Client: The target is a DUF4114 domain-containing protein from Cyanobacteriota.

Target sequence: MNRTFVTSLVAASAASLCLTATEPAHALALRPDLWSTFNSKVNVEGNFLNDAQLTLLNPQSLFWNGVDPVEVFFINEGARYRNQLFYSANGGSSALIFNDISSSKSILSEKDGPLSLGQGVNLGSFSGPTQLDFAIKADGFKNANGYTYGANPAKNPDQLEHLLAFEYFDVVEKQKYVLLAFEDLFGTQQQGSDRDFNDVVFVVRGIQEGAPSQVPEPSVILGMLVVGGGALTLRRRVAEG

Starting binder: QKTPLEKAQEKYKDELNFPPETIRALITYEDLKGLEAKLEKLEASGKASPDEIKKAKKSVGIAKRDYVLAVARIFQ

Backbone model:
Amino acid sequence: MNRTFVTSLVAASAASLCLTATEPAHALALRPDLWSTFNSKVNVEGNFLNDAQLTLLNPQSLFWNGVDPVEVFFINEGARYRNQLFYSANGGSSALIFNDISSSKSILSEKDGPLSLGQGVNLGSFSGPTQLDFAIKADGFKNANGYTYGANPAKNPDQLEHLLAFEYFDVVEKQKYVLLAFEDLFGTQQQGSDRDFNDVVFVVRGIQEGAPSQVPEPSVILGMLVVGGGALTLRRRVAEG
Amino acid sequence: QKTPLEKAQEKYKDELNFPPETIRALITYEDLKGLEAKLEKLEASGKASPDEIKKAKKSVGIAKRDYVLAVARIFQ
Repeated sequence: MNRTFVTSLVAASAASLCLTATEPAHALALRPDLWSTFNSKVNVEGNFLNDAQLTLLNPQSLFWNGVDPVEVFFINEGARYRNQLFYSANGGSSALIFNDISSSKSILSEKDGPLSLGQGVNLGSFSGPTQLDFAIKADGFKNANGYTYGANPAKNPDQLEHLLAFEYFDVVEKQKYVLLAFEDLFGTQQQGSDRDFNDVVFVVRGIQEGAPSQVPEPSVILGMLVVGGGALTLRRRVAEG
Repeated sequence: QKTPLEKAQEKYKDELNFPPETIRALITYEDLKGLEAKLEKLEASGKASPDEIKKAKKSVGIAKRDYVLAVARIFQ
């Protein structure tokens, strides 16, 4: 019913991005100390699950918080691919956020990469409850036929997880951020992917994990106990499913 | 080219009633066991460098994370 309104908002945002493909590096940028904090977490060792400042979220349950404009900030990338970032609202059409996720200053730099570290895009506000789905198109800047990887493994070409989401609370501004960490390589480690989920990293302000499932199930806690050290970070997610 | 899910469905076809979430958990489990076996072989050889052992342990840790997440999906 509001697809035209959402499409118009997305089209306006996309038109702004197209018209300002060379947007000034500082038009919307993450606070430098906060960028530094998130960038320190891109470290491959961390895999994010053992970081006390991060809470694992269900990437399929991300919602507009109903109050703030949604802002997406590029943190860093370490991918050979020149990936693209997209979102959709309430299962609608995909809209481009970043056409070419590369930078001259990223971990795996590209001299002609257009992004500045910490550069942001404003997606705006929405009308009513809005679920947001994020996805990358692997090497989409160079290859129109690149794979798309999103939050639902059933829709991924390898049927595996490619997106991890974490909540971070910034005590300085009293703001919640959602860290999004993507894997852009197809398959399992034995099939050749390093699966370190630091190929492209963003943070998003103005969203939250939506309402958890209405009934936390005791049997879900059993799954966490079987897997050991990761069980504590999954208890919150399981209770919400 | 077959996806990891299609390869697992072929391998476990006699257990055909498993839902896709369960098959994904089996895929990640098989990746974990393969990497654990590789690490065990490296440690037992007595010839692996400290860096080779560290890399193999990291790969096992990543595979454990993938298995944990896949199991969590079963209960959603």

Consultant: All structures here are computed, and each substitution's effect is inferred from how a model rates the interface, not measured.

Client: What does R73->A do, in the binder's third helix?

Consultant: Predicted binding is reduced. R73 forms a salt bridge with the target's E161, hydrogen-bonds to the backbone of A151 and rests against P153. Alanine keeps no lasting contact, and the binder shifts. This acidic spot seems to need arginine's reach and positive charge.

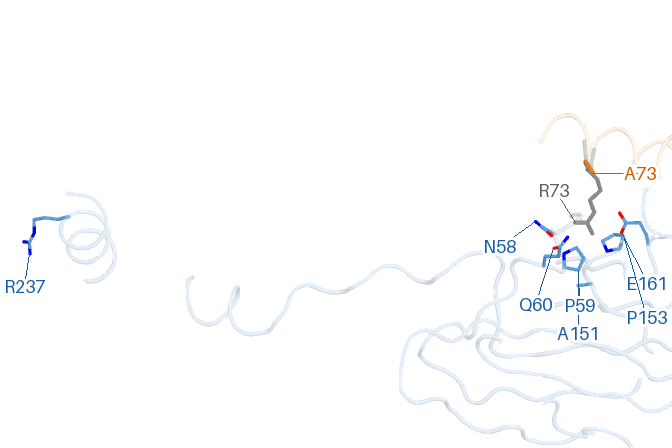
R73->A near target A151, P153 and E161, with the old side chain gray, the new one orange and target residues blue. These views use one predicted model apiece and draw its polar contacts as dashes; the text goes by what most predictions agree on, which may be fewer bonds.

Client: And R24->F, in the second helix?

Consultant: That variant ranks worse. Arginine lies against the target's P153 and Q159, hydrogen-bonding to the latter. Phenylalanine touches P153, L160 and E161, but its side chain cannot make that bond. A bulky, rigid ring may fit this loop poorly.

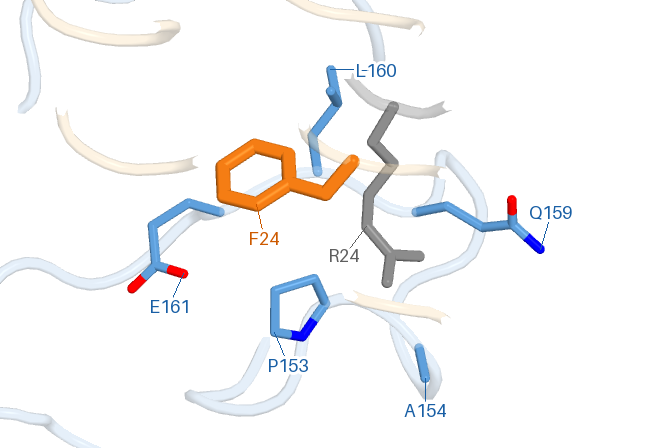
R24->F with target P153, Q159, L160 and E161.

Client: What about F75->V, near the C-terminus?

Consultant: Predicted binding is essentially unchanged. Neither side chain stays in contact with the target, so the ring appears dispensable. The binder moves, bringing its K58 against target E45, without a clear benefit.

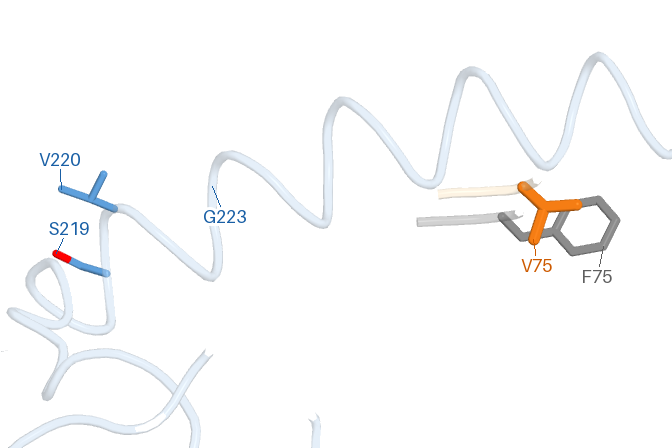
F75->V beside target S219, V220 and G223.

Client: How does A63->Q fare, in the third helix?

Consultant: Predicted affinity falls sharply. Alanine only grazes the target's Q189, whereas glutamine hydrogen-bonds to it. But the binder is repositioned: its D31 loses contact with target T188, and its L35 with target Q190. The longer side chain probably crowds a close fit, costing more than the new bond returns.

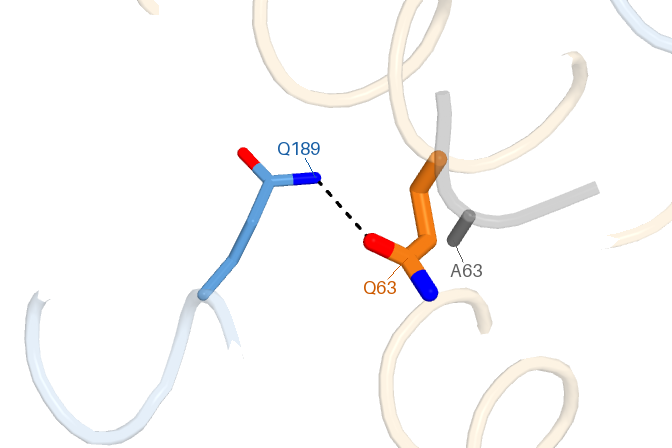
A63->Q next to target Q189.

Client: Does F75->Y make a difference?

Consultant: It ranks about level with the starting design. Tyrosine brushes the target's G223 and L225, where phenylalanine has no stable contact. Binder R24 also loses its hydrogen bond to target Q159, suggesting that this bond alone is not essential.

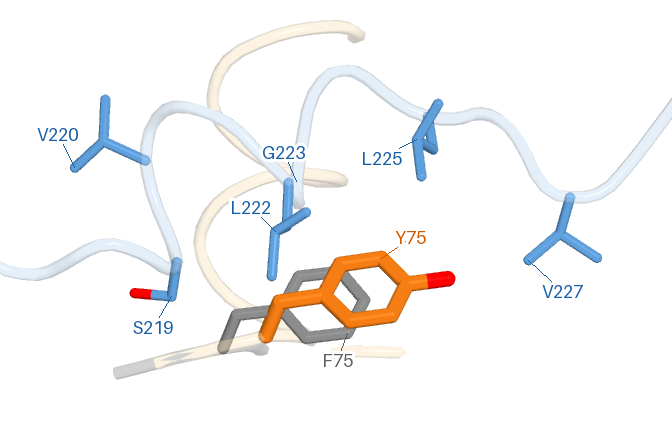
F75->Y with target G223, L225 and V227.

Client: What happens with Q1->L, at the N-terminus?

Consultant: Predicted affinity holds steady. Glutamine makes only glancing contact with the target's F186, and leucine finds no regular partner. A loose chain end is probably a poor anchor for a hydrophobic side chain.

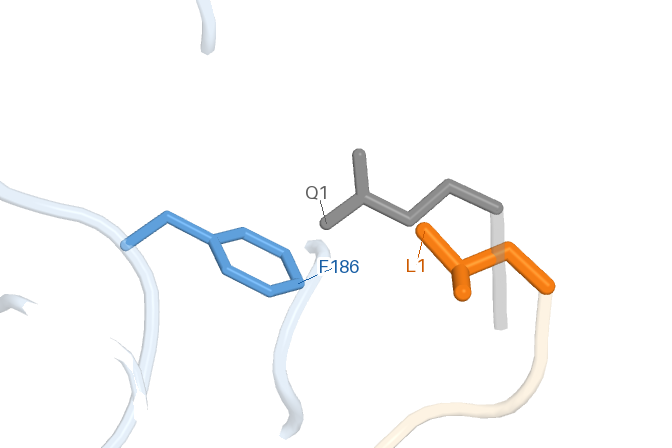
Q1->L near target F186.

Client: And R65->M, in the third helix?

Consultant: It is predicted to diminish binding. R65 lies against the target's L49 and F197 and hydrogen-bonds to the backbone of R195, despite their like charges. Methionine keeps the hydrophobic contacts, adds L164 and removes the charge, but gives up the hydrogen bond. I infer that arginine's combination of a nonpolar stem and a donor tip outweighs the repulsion.

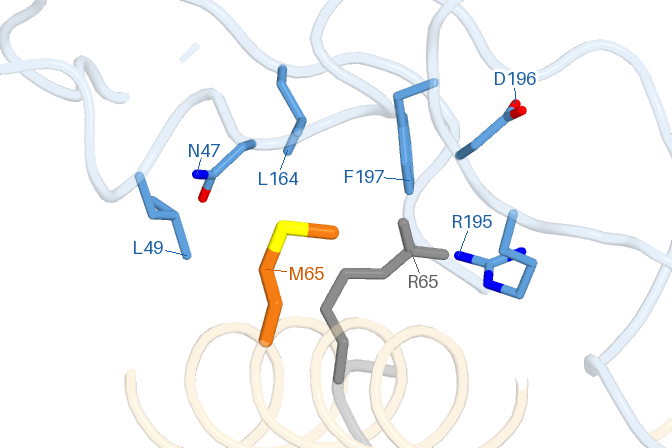
R65->M among target L49, L164, R195 and F197.

Client: What comes of D31->T, in the second helix?

Consultant: The variant ranks far worse. Aspartate sits against the target's T188 and hydrogen-bonds to the backbone of Q189 and Q190, as well as to the Q190 side chain. A carboxylate suits such a cluster of donors, and neutral, branched threonine probably cannot replace it. The variant's placement is too uncertain to say what threonine touches.

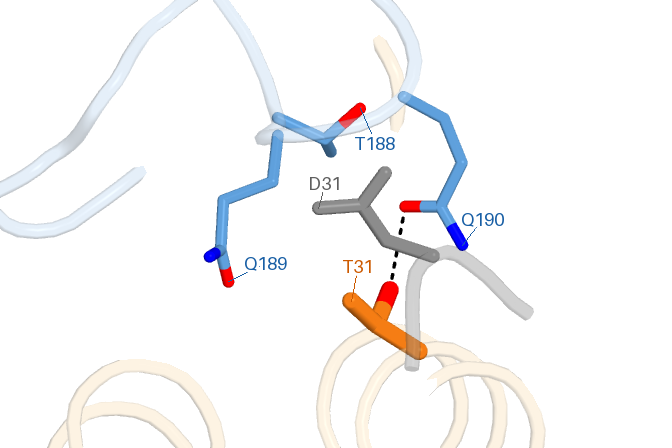
D31->T with target T188, Q189 and Q190.

Client: How about T3->I, just before the first helix?

Consultant: There is little change in predicted binding. Threonine skims the target's P157, D158 and F186, while isoleucine settles against F186. That is a reasonable hydrophobic pairing, but it brings no net gain.

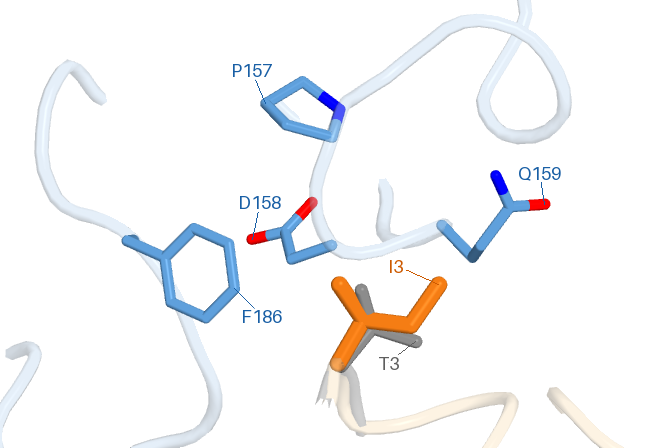
T3->I near target P157, D158 and F186, with the old binder overlaid on the new pose.

Client: What does L35->F do, in the second helix?

Consultant: Predicted affinity falls. Both side chains lie against the target's Q189 and Q190, but with phenylalanine the binder shifts, and its D31 loses the hydrogen bonds to their backbone. The ring may be too large to sit here without disturbing its neighbours.

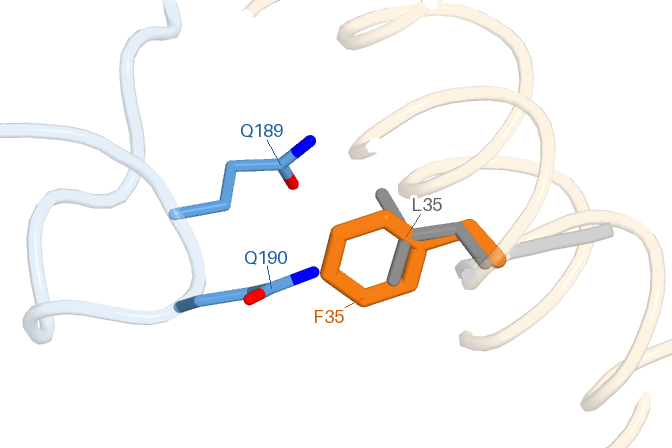
L35->F beside target Q189 and Q190, with the old binder superimposed on the new pose.

Client: And L35->V?

Consultant: This one ranks much like the starting design. Valine keeps leucine's contact with the target's Q189 but lets go of Q190, while binder D31 comes to rest against Q189. A somewhat smaller aliphatic side chain seems sufficient, though it offers no reason to replace leucine.

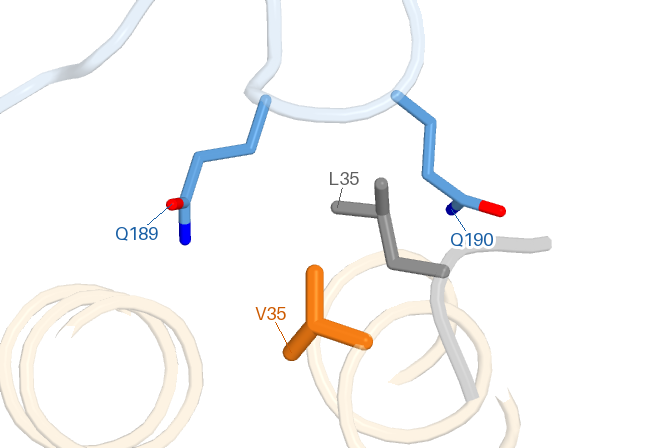
L35->V with target Q189 and Q190.

Client: What about R24->T?

Consultant: Predicted binding is improved, and this becomes the working design. Where arginine bonds to the target's Q159 side chain, threonine bonds to its backbone and touches L160. The binder shifts, bringing its P20 against target A154 and its I27 against target L160. A short polar side chain plausibly lets the helix nestle against this loop better than arginine or phenylalanine does.

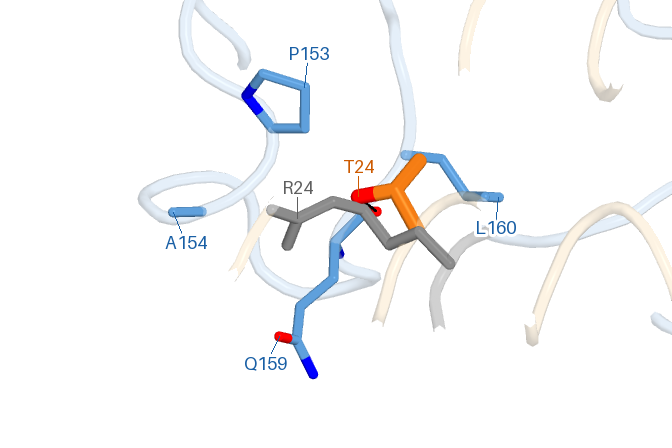
R24->T with target P153, A154, Q159 and L160.

Client: With T24 in place, how does L35->A fare?

Consultant: It ranks far below the working design. Alanine loses leucine's contacts with the target's Q189 and Q190, and the binder moves. Taken with valine and phenylalanine, this suggests the position needs enough bulk to reach Q189, but less than an aromatic ring.

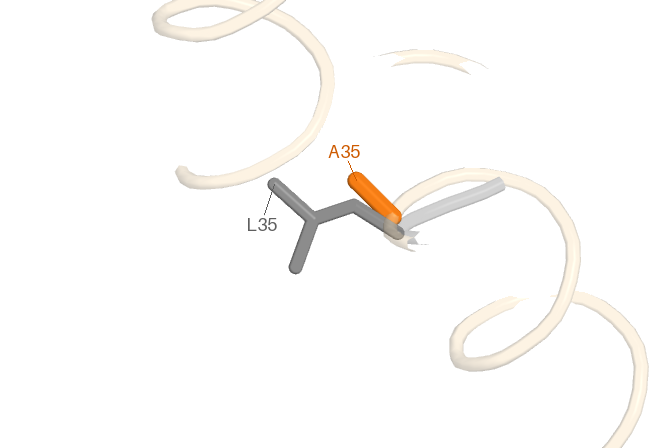
L35->A with the old binder overlaid on the new pose and no target residue near enough to draw.

Client: And L26->K, in the second helix?

Consultant: It is predicted to boost binding, so the working design now carries both T24 and K26. Neither leucine nor lysine has a lasting contact with the target. Elsewhere, binder T3 and P4 engage target L49, and T3 also meets N50. Meanwhile, binder P20 leaves target A154, and binder D31 loses its bonds to the target's Q189 and Q190 backbone. The effect seems indirect, and the contacts do not establish its cause.

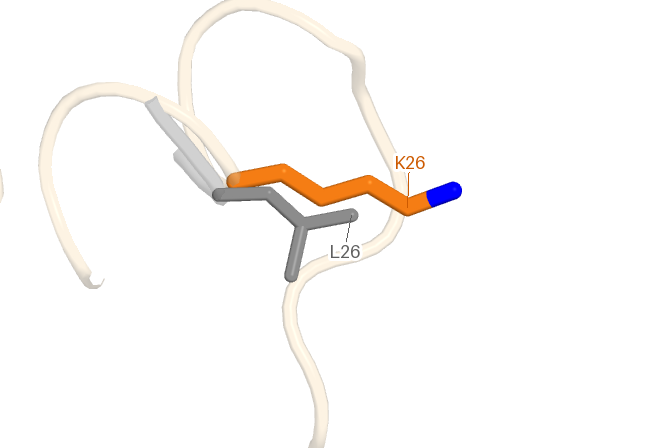
L26->K, with no target residue close enough to show.

Client: Does Q76->S matter, at the C-terminus?

Consultant: Predicted binding is about the same as for the working design. Glutamine and serine both just graze the target's N58, so this terminal side chain probably contributes little.

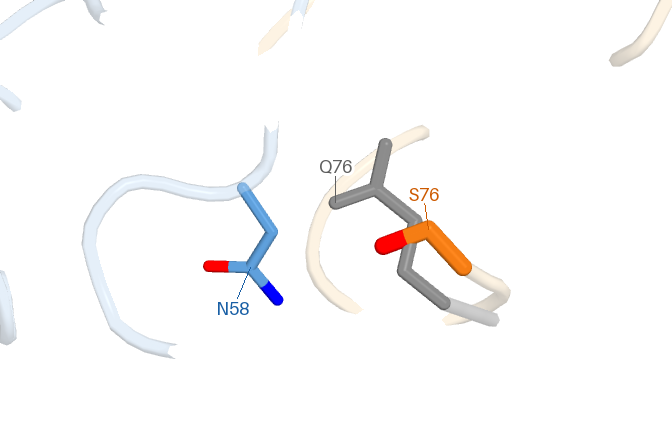
Q76->S near target N58.

Client: What happens with K58->L, in the third helix?

Consultant: Predicted affinity hardly moves, and lysine stays. In the working design, K58 forms a salt bridge with the target's E45; leucine instead leans on E45 and G46. The binder's N-terminal residues also trade contacts with target L49 for contacts with N50. Either the salt bridge is worth little or the new contacts compensate.

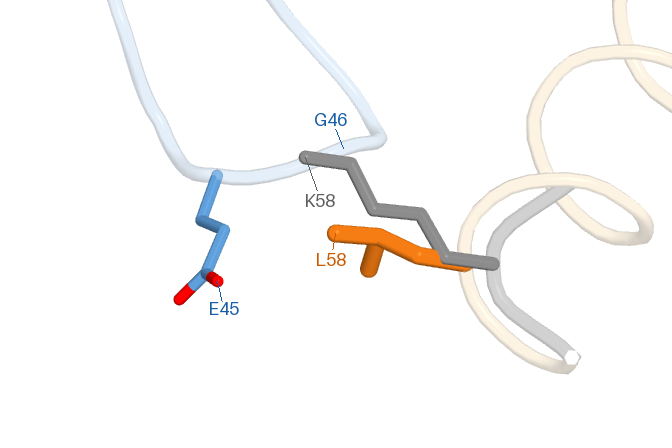
K58->L with target E45 and G46.

Client: And E21->K, in the loop before the second helix?

Consultant: The ranking is essentially unchanged. Neither side chain holds a contact with the target, which probably explains why reversing the charge matters so little.

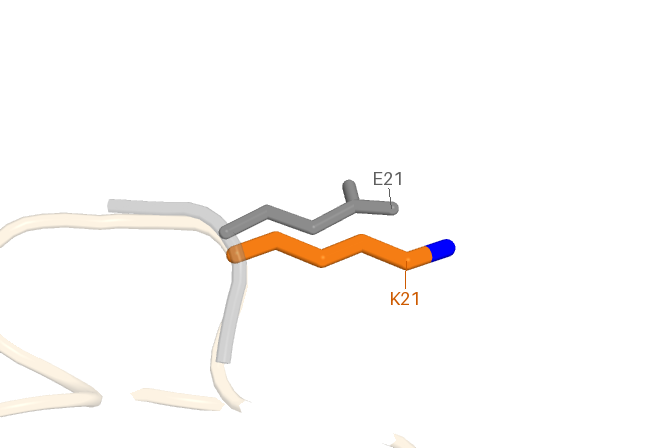
E21->K, with no target residue within drawing range.

Client: Which design comes out best overall?

Consultant: The one carrying R24->T/L26->K. It ranks far better than the start, and its interface is predicted with confidence.

Final binder: QKTPLEKAQEKYKDELNFPPETITAKITYEDLKGLEAKLEKLEASGKASPDEIKKAKKSVGIAKRDYVLAVARIFQ

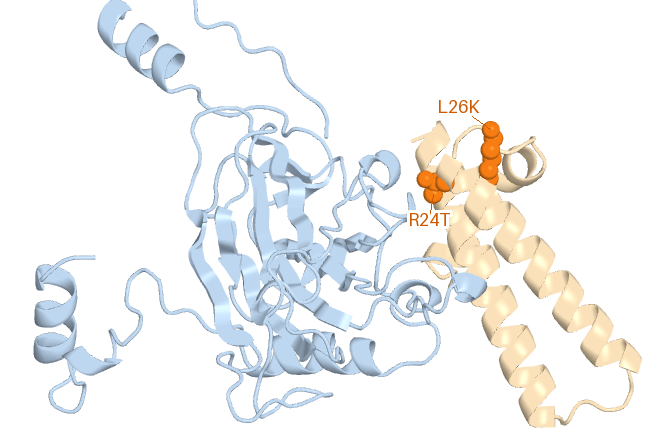
The final complex, with the target pale blue, the binder pale orange and the side chains that differ from the start as orange spheres.

Client: What does this target want from a binder?

Consultant: The predictions favor a close fit against the target's T188 to Q190 loop. On the binder, that means aspartate at 31 for hydrogen bonding, a medium aliphatic side chain such as leucine or valine at 35, and a small alanine at 63.

They also favor arginine at binder positions 65 and 73. The former combines contact with target L49 and F197 with a bond to the R195 backbone, while the latter pairs with target E161. At binder 24, a short polar threonine suits the backbone of target Q159. Lysine is preferred over leucine at binder 26, for reasons that remain unclear.

In the final model, binder D66 also forms a salt bridge with target R195, and binder P4, L5 and L69 gather around target L49, though no variant tests those binder positions. The substitutions at binder 1, 3, 21, 58, 75 and 76 make little predicted difference.

The changes to avoid, by these predictions, are aromatic rings at 24 or 35, alanine at 35, threonine at 31, glutamine at 63, and nonpolar replacements for the arginines at 65 and 73.